Q: The target is the pyrin domain of bovine NACHT, LRR and PYD domains-containing protein 3: MRMVSVRCKLARYLEDLEDIDFKKFKMHLEDYPSQKGCTSIPRGQTEKADHVDLATLMIDFNGEEKAWAMAKWIFAAINRRDLYEKAKREEPE

The starting design is an 85-residue minibinder: SEATERALAGALDVLRRHGQDDLADDLERLRALIRAGRVTNRQMTQVGFAVFVVLDELARTSPEGAEIERVQDAFAEMNANLLNQ

The two are predicted to dock like this:
Amino acid sequence: MRMVSVRCKLARYLEDLEDIDFKKFKMHLEDYPSQKGCTSIPRGQTEKADHVDLATLMIDFNGEEKAWAMAKWIFAAINRRDLYEKAKREEPE
Amino acid sequence: SEATERALAGALDVLRRHGQDDLADDLERLRALIRAGRVTNRQMTQVGFAVFVVLDELARTSPEGAEIERVQDAFAEMNANLLNQ
Repeated sequence: MRMVSVRCKLARYLEDLEDIDFKKFKMHLEDYPSQKGCTSIPRGQTEKADHVDLATLMIDFNGEEKAWAMAKWIFAAINRRDLYEKAKREEPE
Repeated sequence: SEATERALAGALDVLRRHGQDDLADDLERLRALIRAGRVTNRQMTQVGFAVFVVLDELARTSPEGAEIERVQDAFAEMNANLLNQ
């Protein structure tokens, strides 16, 4: 059985973002306070993270399921509806 | 707008039916700000994000998952439209 990890899938989505969209993605991620079982990632870690680092941080802080949900939310928020819809079709599991 | 009102009503209904009363109260307060034209992007992000994540969890775990996913989609669209106005 071949498994593509959620971290790898998420990193690939982030790598497809142009630099401006990746900066926007980080800004939205940094604006989220800890609440209702979601843990904010310290700005010192997100600020310097590349695409793989950021995917890892999102999963480490919130788990795979919430990290994927957070990514979907941010794709919609930065007006990347194509990535939102694609991520729904490729939902891990 | 009517689409905005429907998206908020749908999300509130799902939250209340699944015992998410504190978050539903937060969303009702956000709705009041939206109706008054006084909502900020920060307020939208903080409440909207929490609501979206909970709806996503419910969509994956509830026997009503398909309905909840449609509510979640409408909620995300509403948020994007408001942020881009």

How does it sit on the target?

A: Its third and fourth helices form the interface. Binder Phe49 and Phe52 lie against a patch around target Trp73, while binder Asp56 pairs with target Lys72, and binder Glu69 and Asp73 with target Lys88. All structures and binding outcomes here are computed, and none is measured.

Q: Each step mutates the incumbent, the best binder so far. What comes of p.Leu23Gln, at a helix 2 leucine that grazes target Lys36?

A: Predicted affinity is about the same, so the starting design stays. The glutamine finds no lasting partner, suggesting that this peripheral position contributes little.

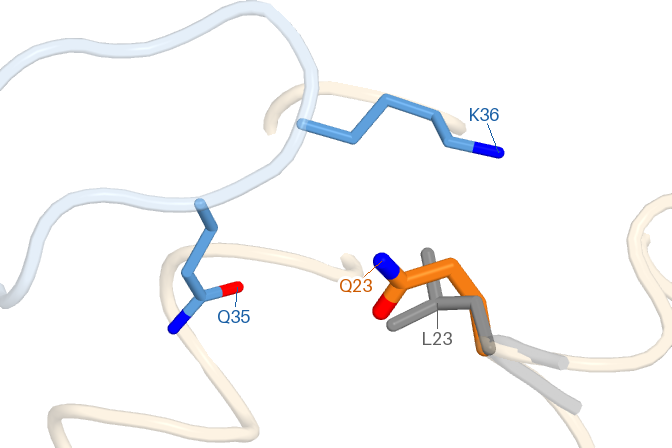
The p.Leu23Gln site, with the old side chain gray, the new one orange, and target Gln35 and Lys36 blue. In every panel, a dashed line is a polar contact in that particular model; the text counts only contacts that most of the models share.

Q: What about p.Leu23Tyr there, with p.Val53Gln and p.Asn79Asp? Val53 rests against target Cys38 and Lys66, and binder Asn79 against target Trp73.

A: There is no clear predicted change, and none is kept. Tyr23 leans on target Lys36 and Asp79 hydrogen-bonds to target Trp73, but Gln53 only skims the surface. Small gains and losses may cancel.

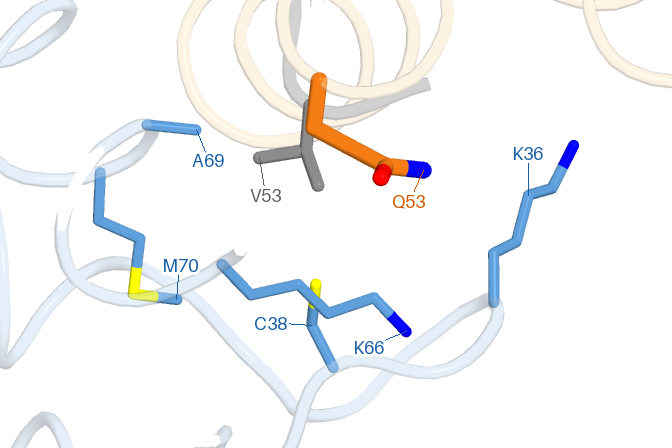
The p.Val53Gln site beside target Lys36, Cys38, Lys66 and Met70.

Q: And p.Val53Phe with p.Asp73Lys and p.Ala80Asp? Val53 meets target Cys38 and Lys66, Asp73 bonds to target Tyr84 and Lys88, and Ala80 brushes target Ala76.

A: Predicted affinity falls steeply, and the incumbent stands. No reliable bound arrangement emerges. Placing lysine beside target Lys88 could be repulsive, but this step cannot separate the three mutations.

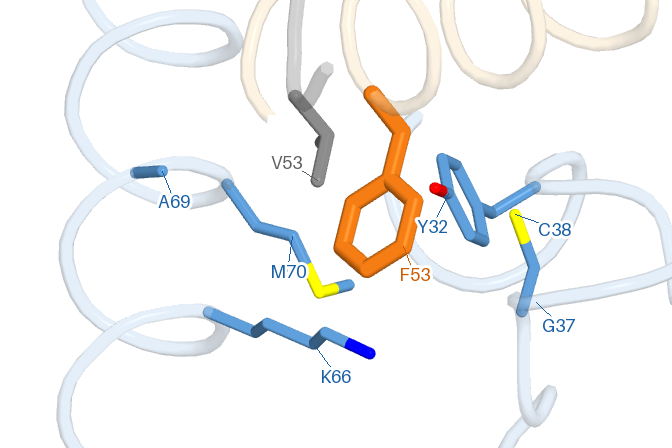
The p.Val53Phe site among target Tyr32, Cys38, Lys66 and Met70.

Q: Gln46, on helix 3, touches target Pro33 and makes a backbone hydrogen bond to target Gln35. What does p.Gln46Tyr do?

A: It leaves predicted affinity level and is set aside. Tyrosine keeps both contacts, plausibly because a backbone bond depends little on the side chain.

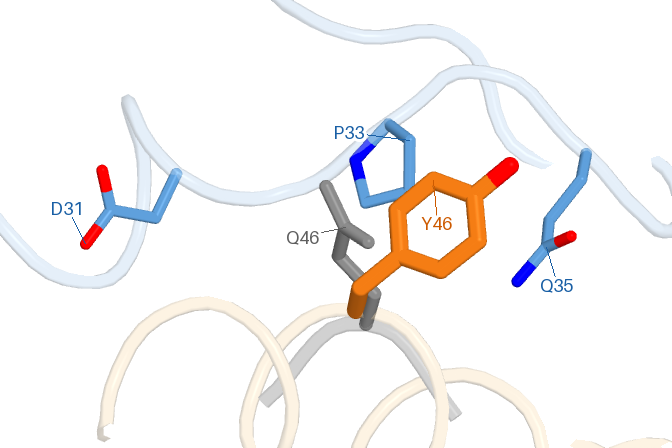
The p.Gln46Tyr site with target Asp31, Pro33 and Gln35.

Q: Phe75, on helix 4, lies against target Trp73. How does p.Phe75Ser fare?

A: It brings a predicted gain and becomes the incumbent. Serine has no stable target contact, but target Trp73 gains a backbone hydrogen bond from binder Gly48 and packing from binder Leu83. Removing the ring may let the tryptophan settle differently in this design.

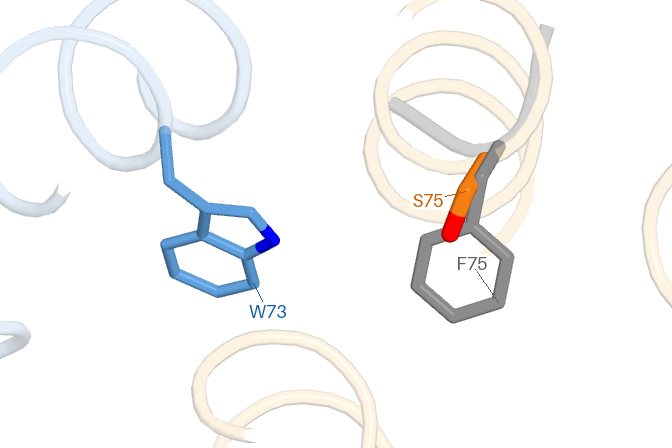
The p.Phe75Ser site next to target Trp73.

Q: On the same helix, Asp73 hydrogen-bonds to target Tyr84 and forms a salt bridge with target Lys88. What follows from p.Asp73Tyr?

A: A large predicted loss, so aspartate stays. Tyrosine lies against target Arg81 and Tyr84 but makes neither polar bond. Packing apparently cannot replace the carboxylate.

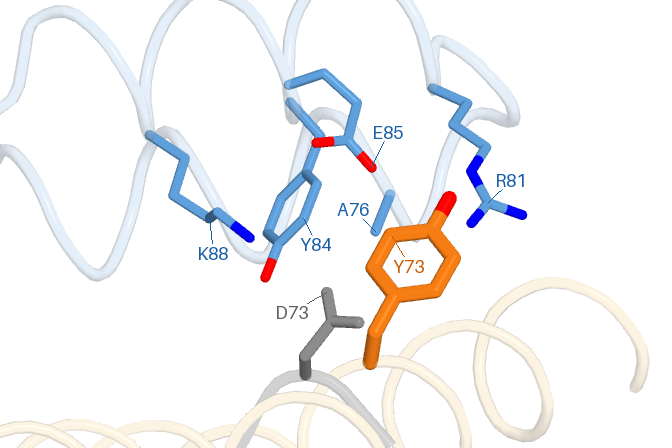
The p.Asp73Tyr site facing target Arg81, Tyr84 and Lys88.

Q: What of p.Gly48Tyr, p.Ala76Thr and p.Ala80Phe together? Gly48 has that bond to target Trp73, binder Ala76 sits on target Tyr84, and Ala80 grazes target Ala76 and Ala77.

A: Predicted affinity falls, and the set is dropped. Tyr48 meets target Trp73, Thr76 hydrogen-bonds to target Tyr84, and Phe80 covers target Ala76, Arg81 and Tyr84. However, binder Asp73 loses its hydrogen bond, so the added bulk may displace more useful interactions.

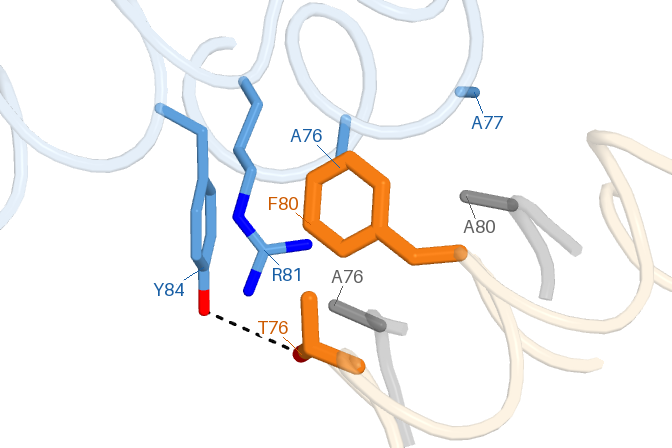
The p.Ala80Phe and p.Ala76Thr sites with target Ala76, Ala77, Arg81 and Tyr84.

Q: How about p.Gln46Leu, p.Arg60Asn and p.Ala80Leu? In the incumbent, Gln46 touches target Pro33, Arg60 pairs with target Glu91, and Ala80 skims target Ala76 and Ala77.

A: The predicted loss is large, and nothing carries forward. Leu80 reaches target Ala76 and Arg81, but Leu46 and Asn60 hardly engage, and target Trp73 loses several partners. That loosening and the missing salt bridge may both contribute.

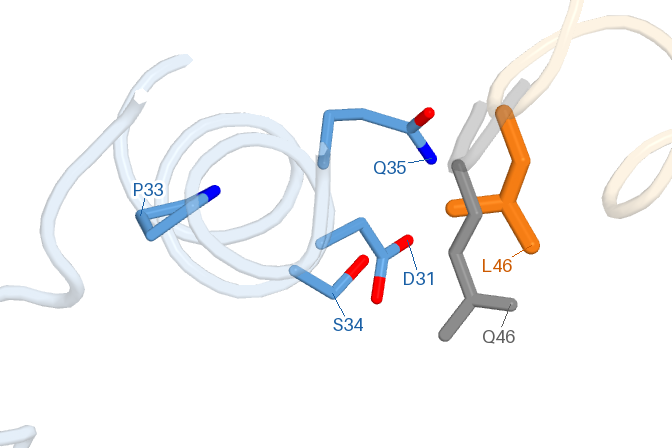
The p.Gln46Leu site near target Asp31, Pro33, Ser34 and Gln35.

Q: What does p.Asp73Lys do alone, at the aspartate bonded to target Tyr84 and Lys88?

A: Predicted affinity falls sharply, leaving the incumbent in place. The complex has no dependable modelled structure. Together with the tyrosine result, this suggests that the site needs its negative charge, and this mutation could account for the earlier triple's loss.

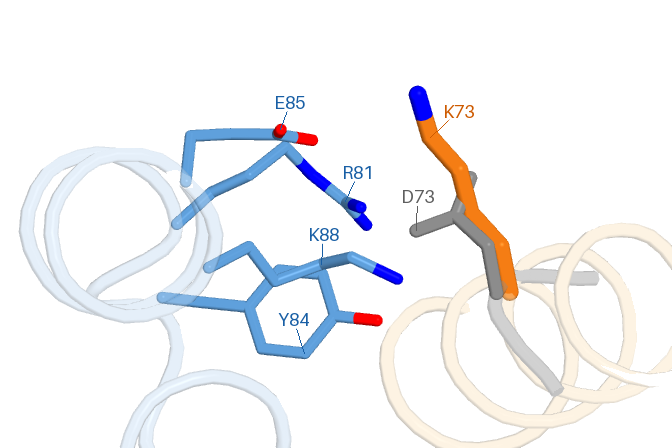
The p.Asp73Lys site with target Arg81, Tyr84, Glu85 and Lys88.

Q: Take p.Phe52Tyr, p.Val53Met and p.Ala76Met. Phe52 nestles among target Ala69, Lys72, Trp73 and Tyr84, Val53 touches target Cys38, and binder Ala76 meets target Tyr84. What happens?

A: The combination gives a large predicted loss and is discarded. Both methionines add contacts, yet Tyr52 loses target Lys72, and binder Thr45 and Gly48 let go of target Trp73. Crowding is plausible, though no single mutation can be blamed.

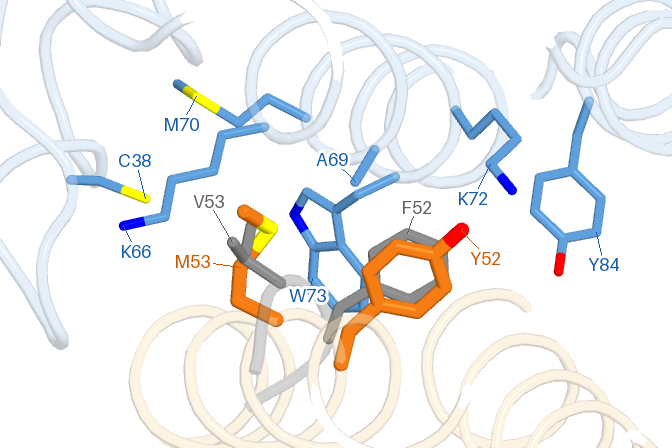
The p.Phe52Tyr and p.Val53Met sites against target Cys38, Met70, Lys72, Trp73 and Tyr84.

Q: Phe49, on helix 3, contacts target Tyr32, Met70 and Trp73. What about p.Phe49Leu?

A: Predicted affinity rises, making this the incumbent. Leucine keeps the same partners, while binder Thr45 gains a hydrogen bond to target His28 and binder Arg42 reaches target Asp31. An aliphatic side chain may fit this hydrophobic patch more easily than a rigid ring.

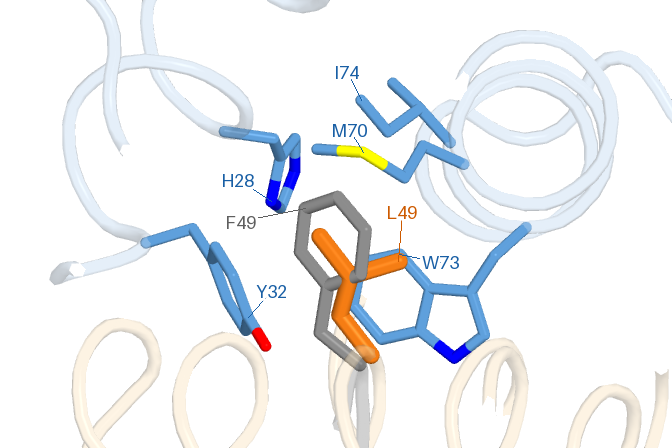
The p.Phe49Leu site among target His28, Tyr32, Met70 and Trp73.

Q: And p.Met44Arg, p.Arg60Ala and p.Ala76Arg? Met44 brushes target Trp73, Arg60 pairs with target Glu91, and binder Ala76 rests on target Tyr84.

A: Predicted affinity falls a long way, so the incumbent holds. With no trustworthy bound structure, contacts cannot explain it. Removing a salt bridge and forcing arginine into alanine's space are both possible causes.

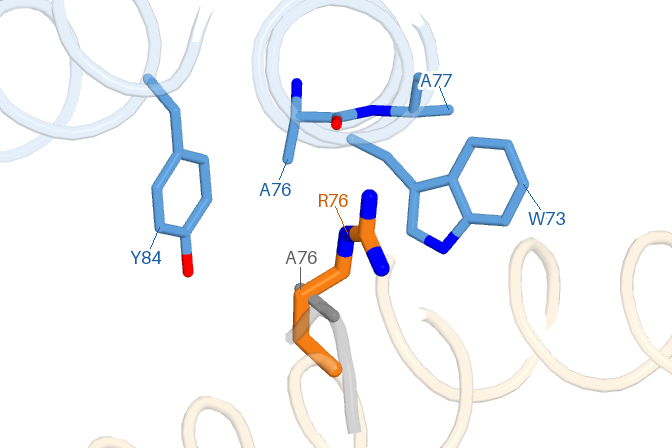
The p.Ala76Arg site beside target Trp73, Ala76, Ala77 and Tyr84.

Q: What about p.Phe52Tyr with p.Asp56Ser and p.Glu77Leu? Phe52 still sits among target Ala69, Lys72, Trp73 and Tyr84. Asp56 pairs with target Lys72 but lies near target Glu91, and Glu77 grazes target Arg81.

A: Predicted affinity hardly moves, and the incumbent remains. Tyr52 keeps the ring's partners, so tyrosine seems tolerable here. Ser56 gives up the salt bridge, perhaps offset by less repulsion from target Glu91 or by Leu77 settling against target Arg81 and Tyr84.

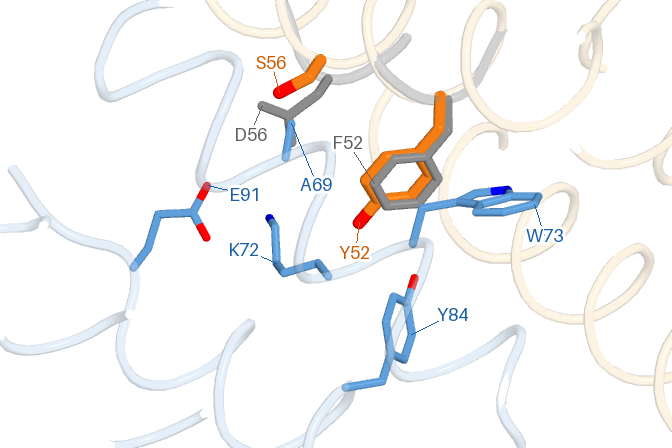
The p.Phe52Tyr and p.Asp56Ser sites with target Ala69, Lys72, Trp73, Tyr84 and Glu91.

Q: Ala66, on helix 4, has no regular contact with the target. How does p.Ala66Pro do?

A: The prediction is essentially unchanged, and alanine is retained. Proline also stays clear of the target. It often disrupts helices, but may be tolerated this early in one.

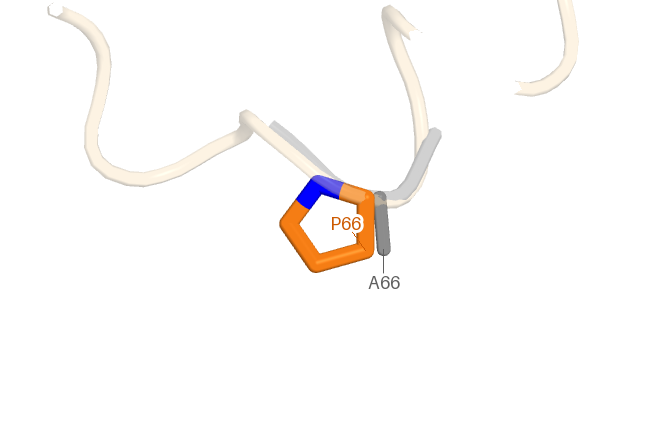
The p.Ala66Pro site, with no target residue near enough to draw.

Q: What comes of p.Leu49Met, p.Val53Ile and p.Ser75Phe? Leu49 contacts target Tyr32, Met70 and Trp73, Val53 touches target Cys38, and Ser75 has no lasting partner.

A: This is a predicted gain, and all three enter the incumbent. Met49 keeps those partners and adds target Ile74, Ile53 lies against target Tyr32 and Met70, and binder Asn79 hydrogen-bonds to target Trp73. Fuller hydrophobic packing is a likely reason, though no mutation is isolated. The restored Phe75 now makes no stable target contact, so serine's earlier advantage may depend on its surroundings.

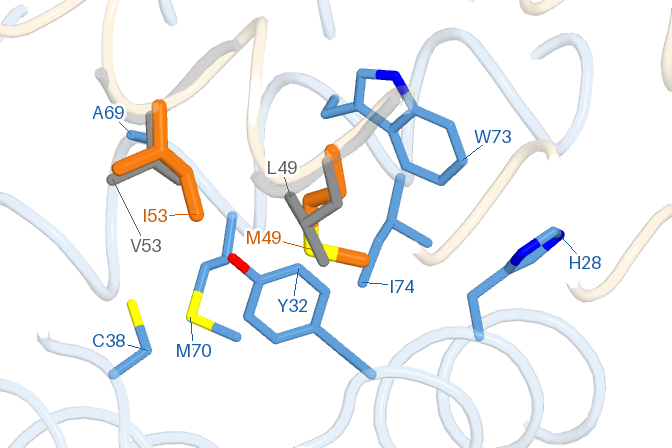
The p.Leu49Met and p.Val53Ile sites against target Tyr32, Met70, Trp73 and Ile74.

Q: With Ile53 on target Tyr32 and Met70, what does p.Ile53Gln do?

A: Predicted affinity falls, so isoleucine stays. Glutamine leaves both partners for target Lys66. It probably forfeits packing that valine did not make, which would fit the level result when glutamine replaces valine in the earlier combination.

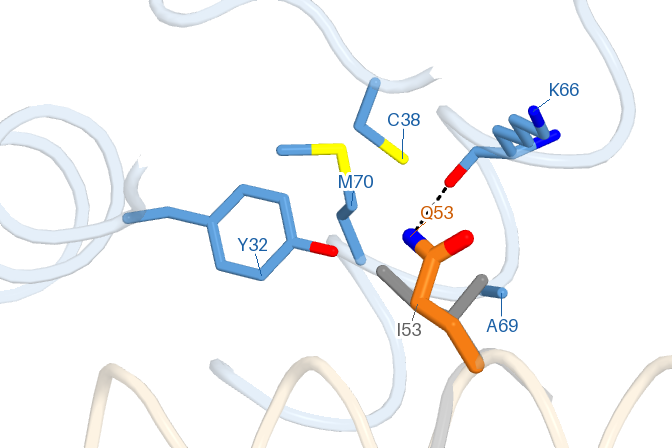
The p.Ile53Gln site near target Tyr32, Lys66 and Met70.

Q: And p.Phe52Glu, at the ring between target Ala69, Lys72, Trp73 and Tyr84?

A: A large predicted loss follows, and phenylalanine is kept. Glutamate touches only target Trp73. It likely leaves the site underfilled while putting a charge in largely nonpolar surroundings.

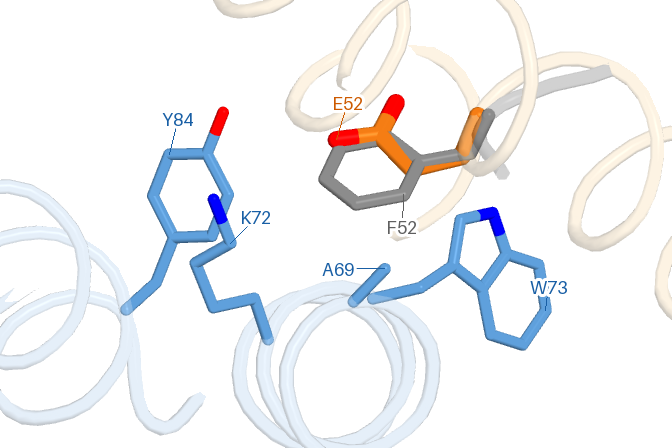
The p.Phe52Glu site among target Ala69, Lys72, Trp73 and Tyr84.

Q: Thr45, on helix 3, hydrogen-bonds to target His28 and also touches target Asp31 and Trp73. What about p.Thr45Val?

A: Predicted affinity holds about steady, and threonine remains. The similarly shaped valine keeps those neighbours and adds target Tyr32 without the hydrogen bond, suggesting that shape matters more than the hydroxyl.

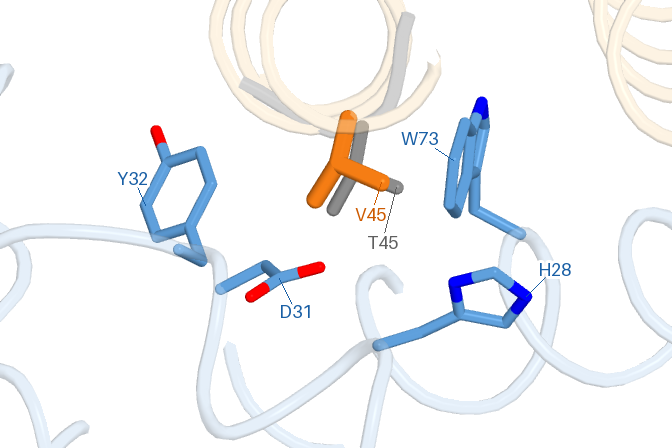
The p.Thr45Val site with target His28, Asp31, Tyr32 and Trp73.

Q: Which design ranks best overall?

A: The incumbent formed by p.Leu49Met, p.Val53Ile and p.Ser75Phe, with a large predicted gain over the start and a confidently modelled interface. Position 75 is back to phenylalanine, so the net mutations are p.Phe49Met and p.Val53Ile.

Its sequence is: SEATERALAGALDVLRRHGQDDLADDLERLRALIRAGRVTNRQMTQVGMAVFIVLDELARTSPEGAEIERVQDAFAEMNANLLNQ

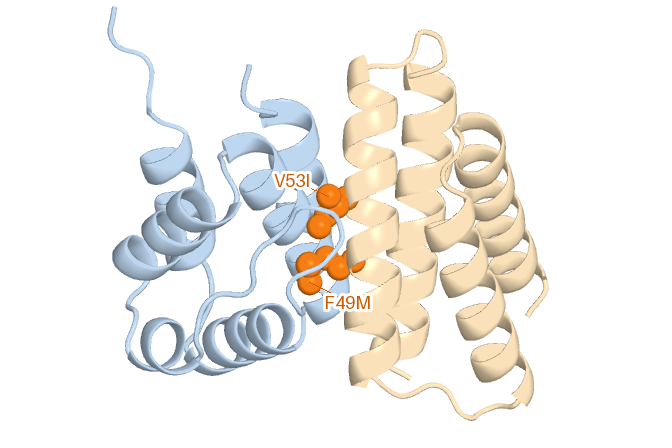
The whole final complex, with the target pale blue, the binder pale orange, and binder Met49 and Ile53 as orange spheres.

Q: What does this target want from a binder?

A: The predictions favor a hydrophobic centre on helix 3, facing target Tyr32, Met70, Trp73 and Tyr84. That means an aromatic ring at binder position 52, methionine or leucine at 49, and isoleucine over glutamine at 53, with threonine or valine at 45 alongside.

On helix 4 they favor Asp73, bonded to target Tyr84 and Lys88, while binder Asn79 and Leu83 flank target Trp73. They also lean toward keeping binder Arg60 near target Glu65 and Glu91, and small residues at binder positions 48, 76 and 80, though that evidence comes only from combined mutations.

The clearest things to avoid are lysine or tyrosine at binder position 73 and glutamate at 52. Added bulk also calls for caution, since new contacts can come with lower predicted affinity when existing ones around target Trp73 and Tyr84 are lost.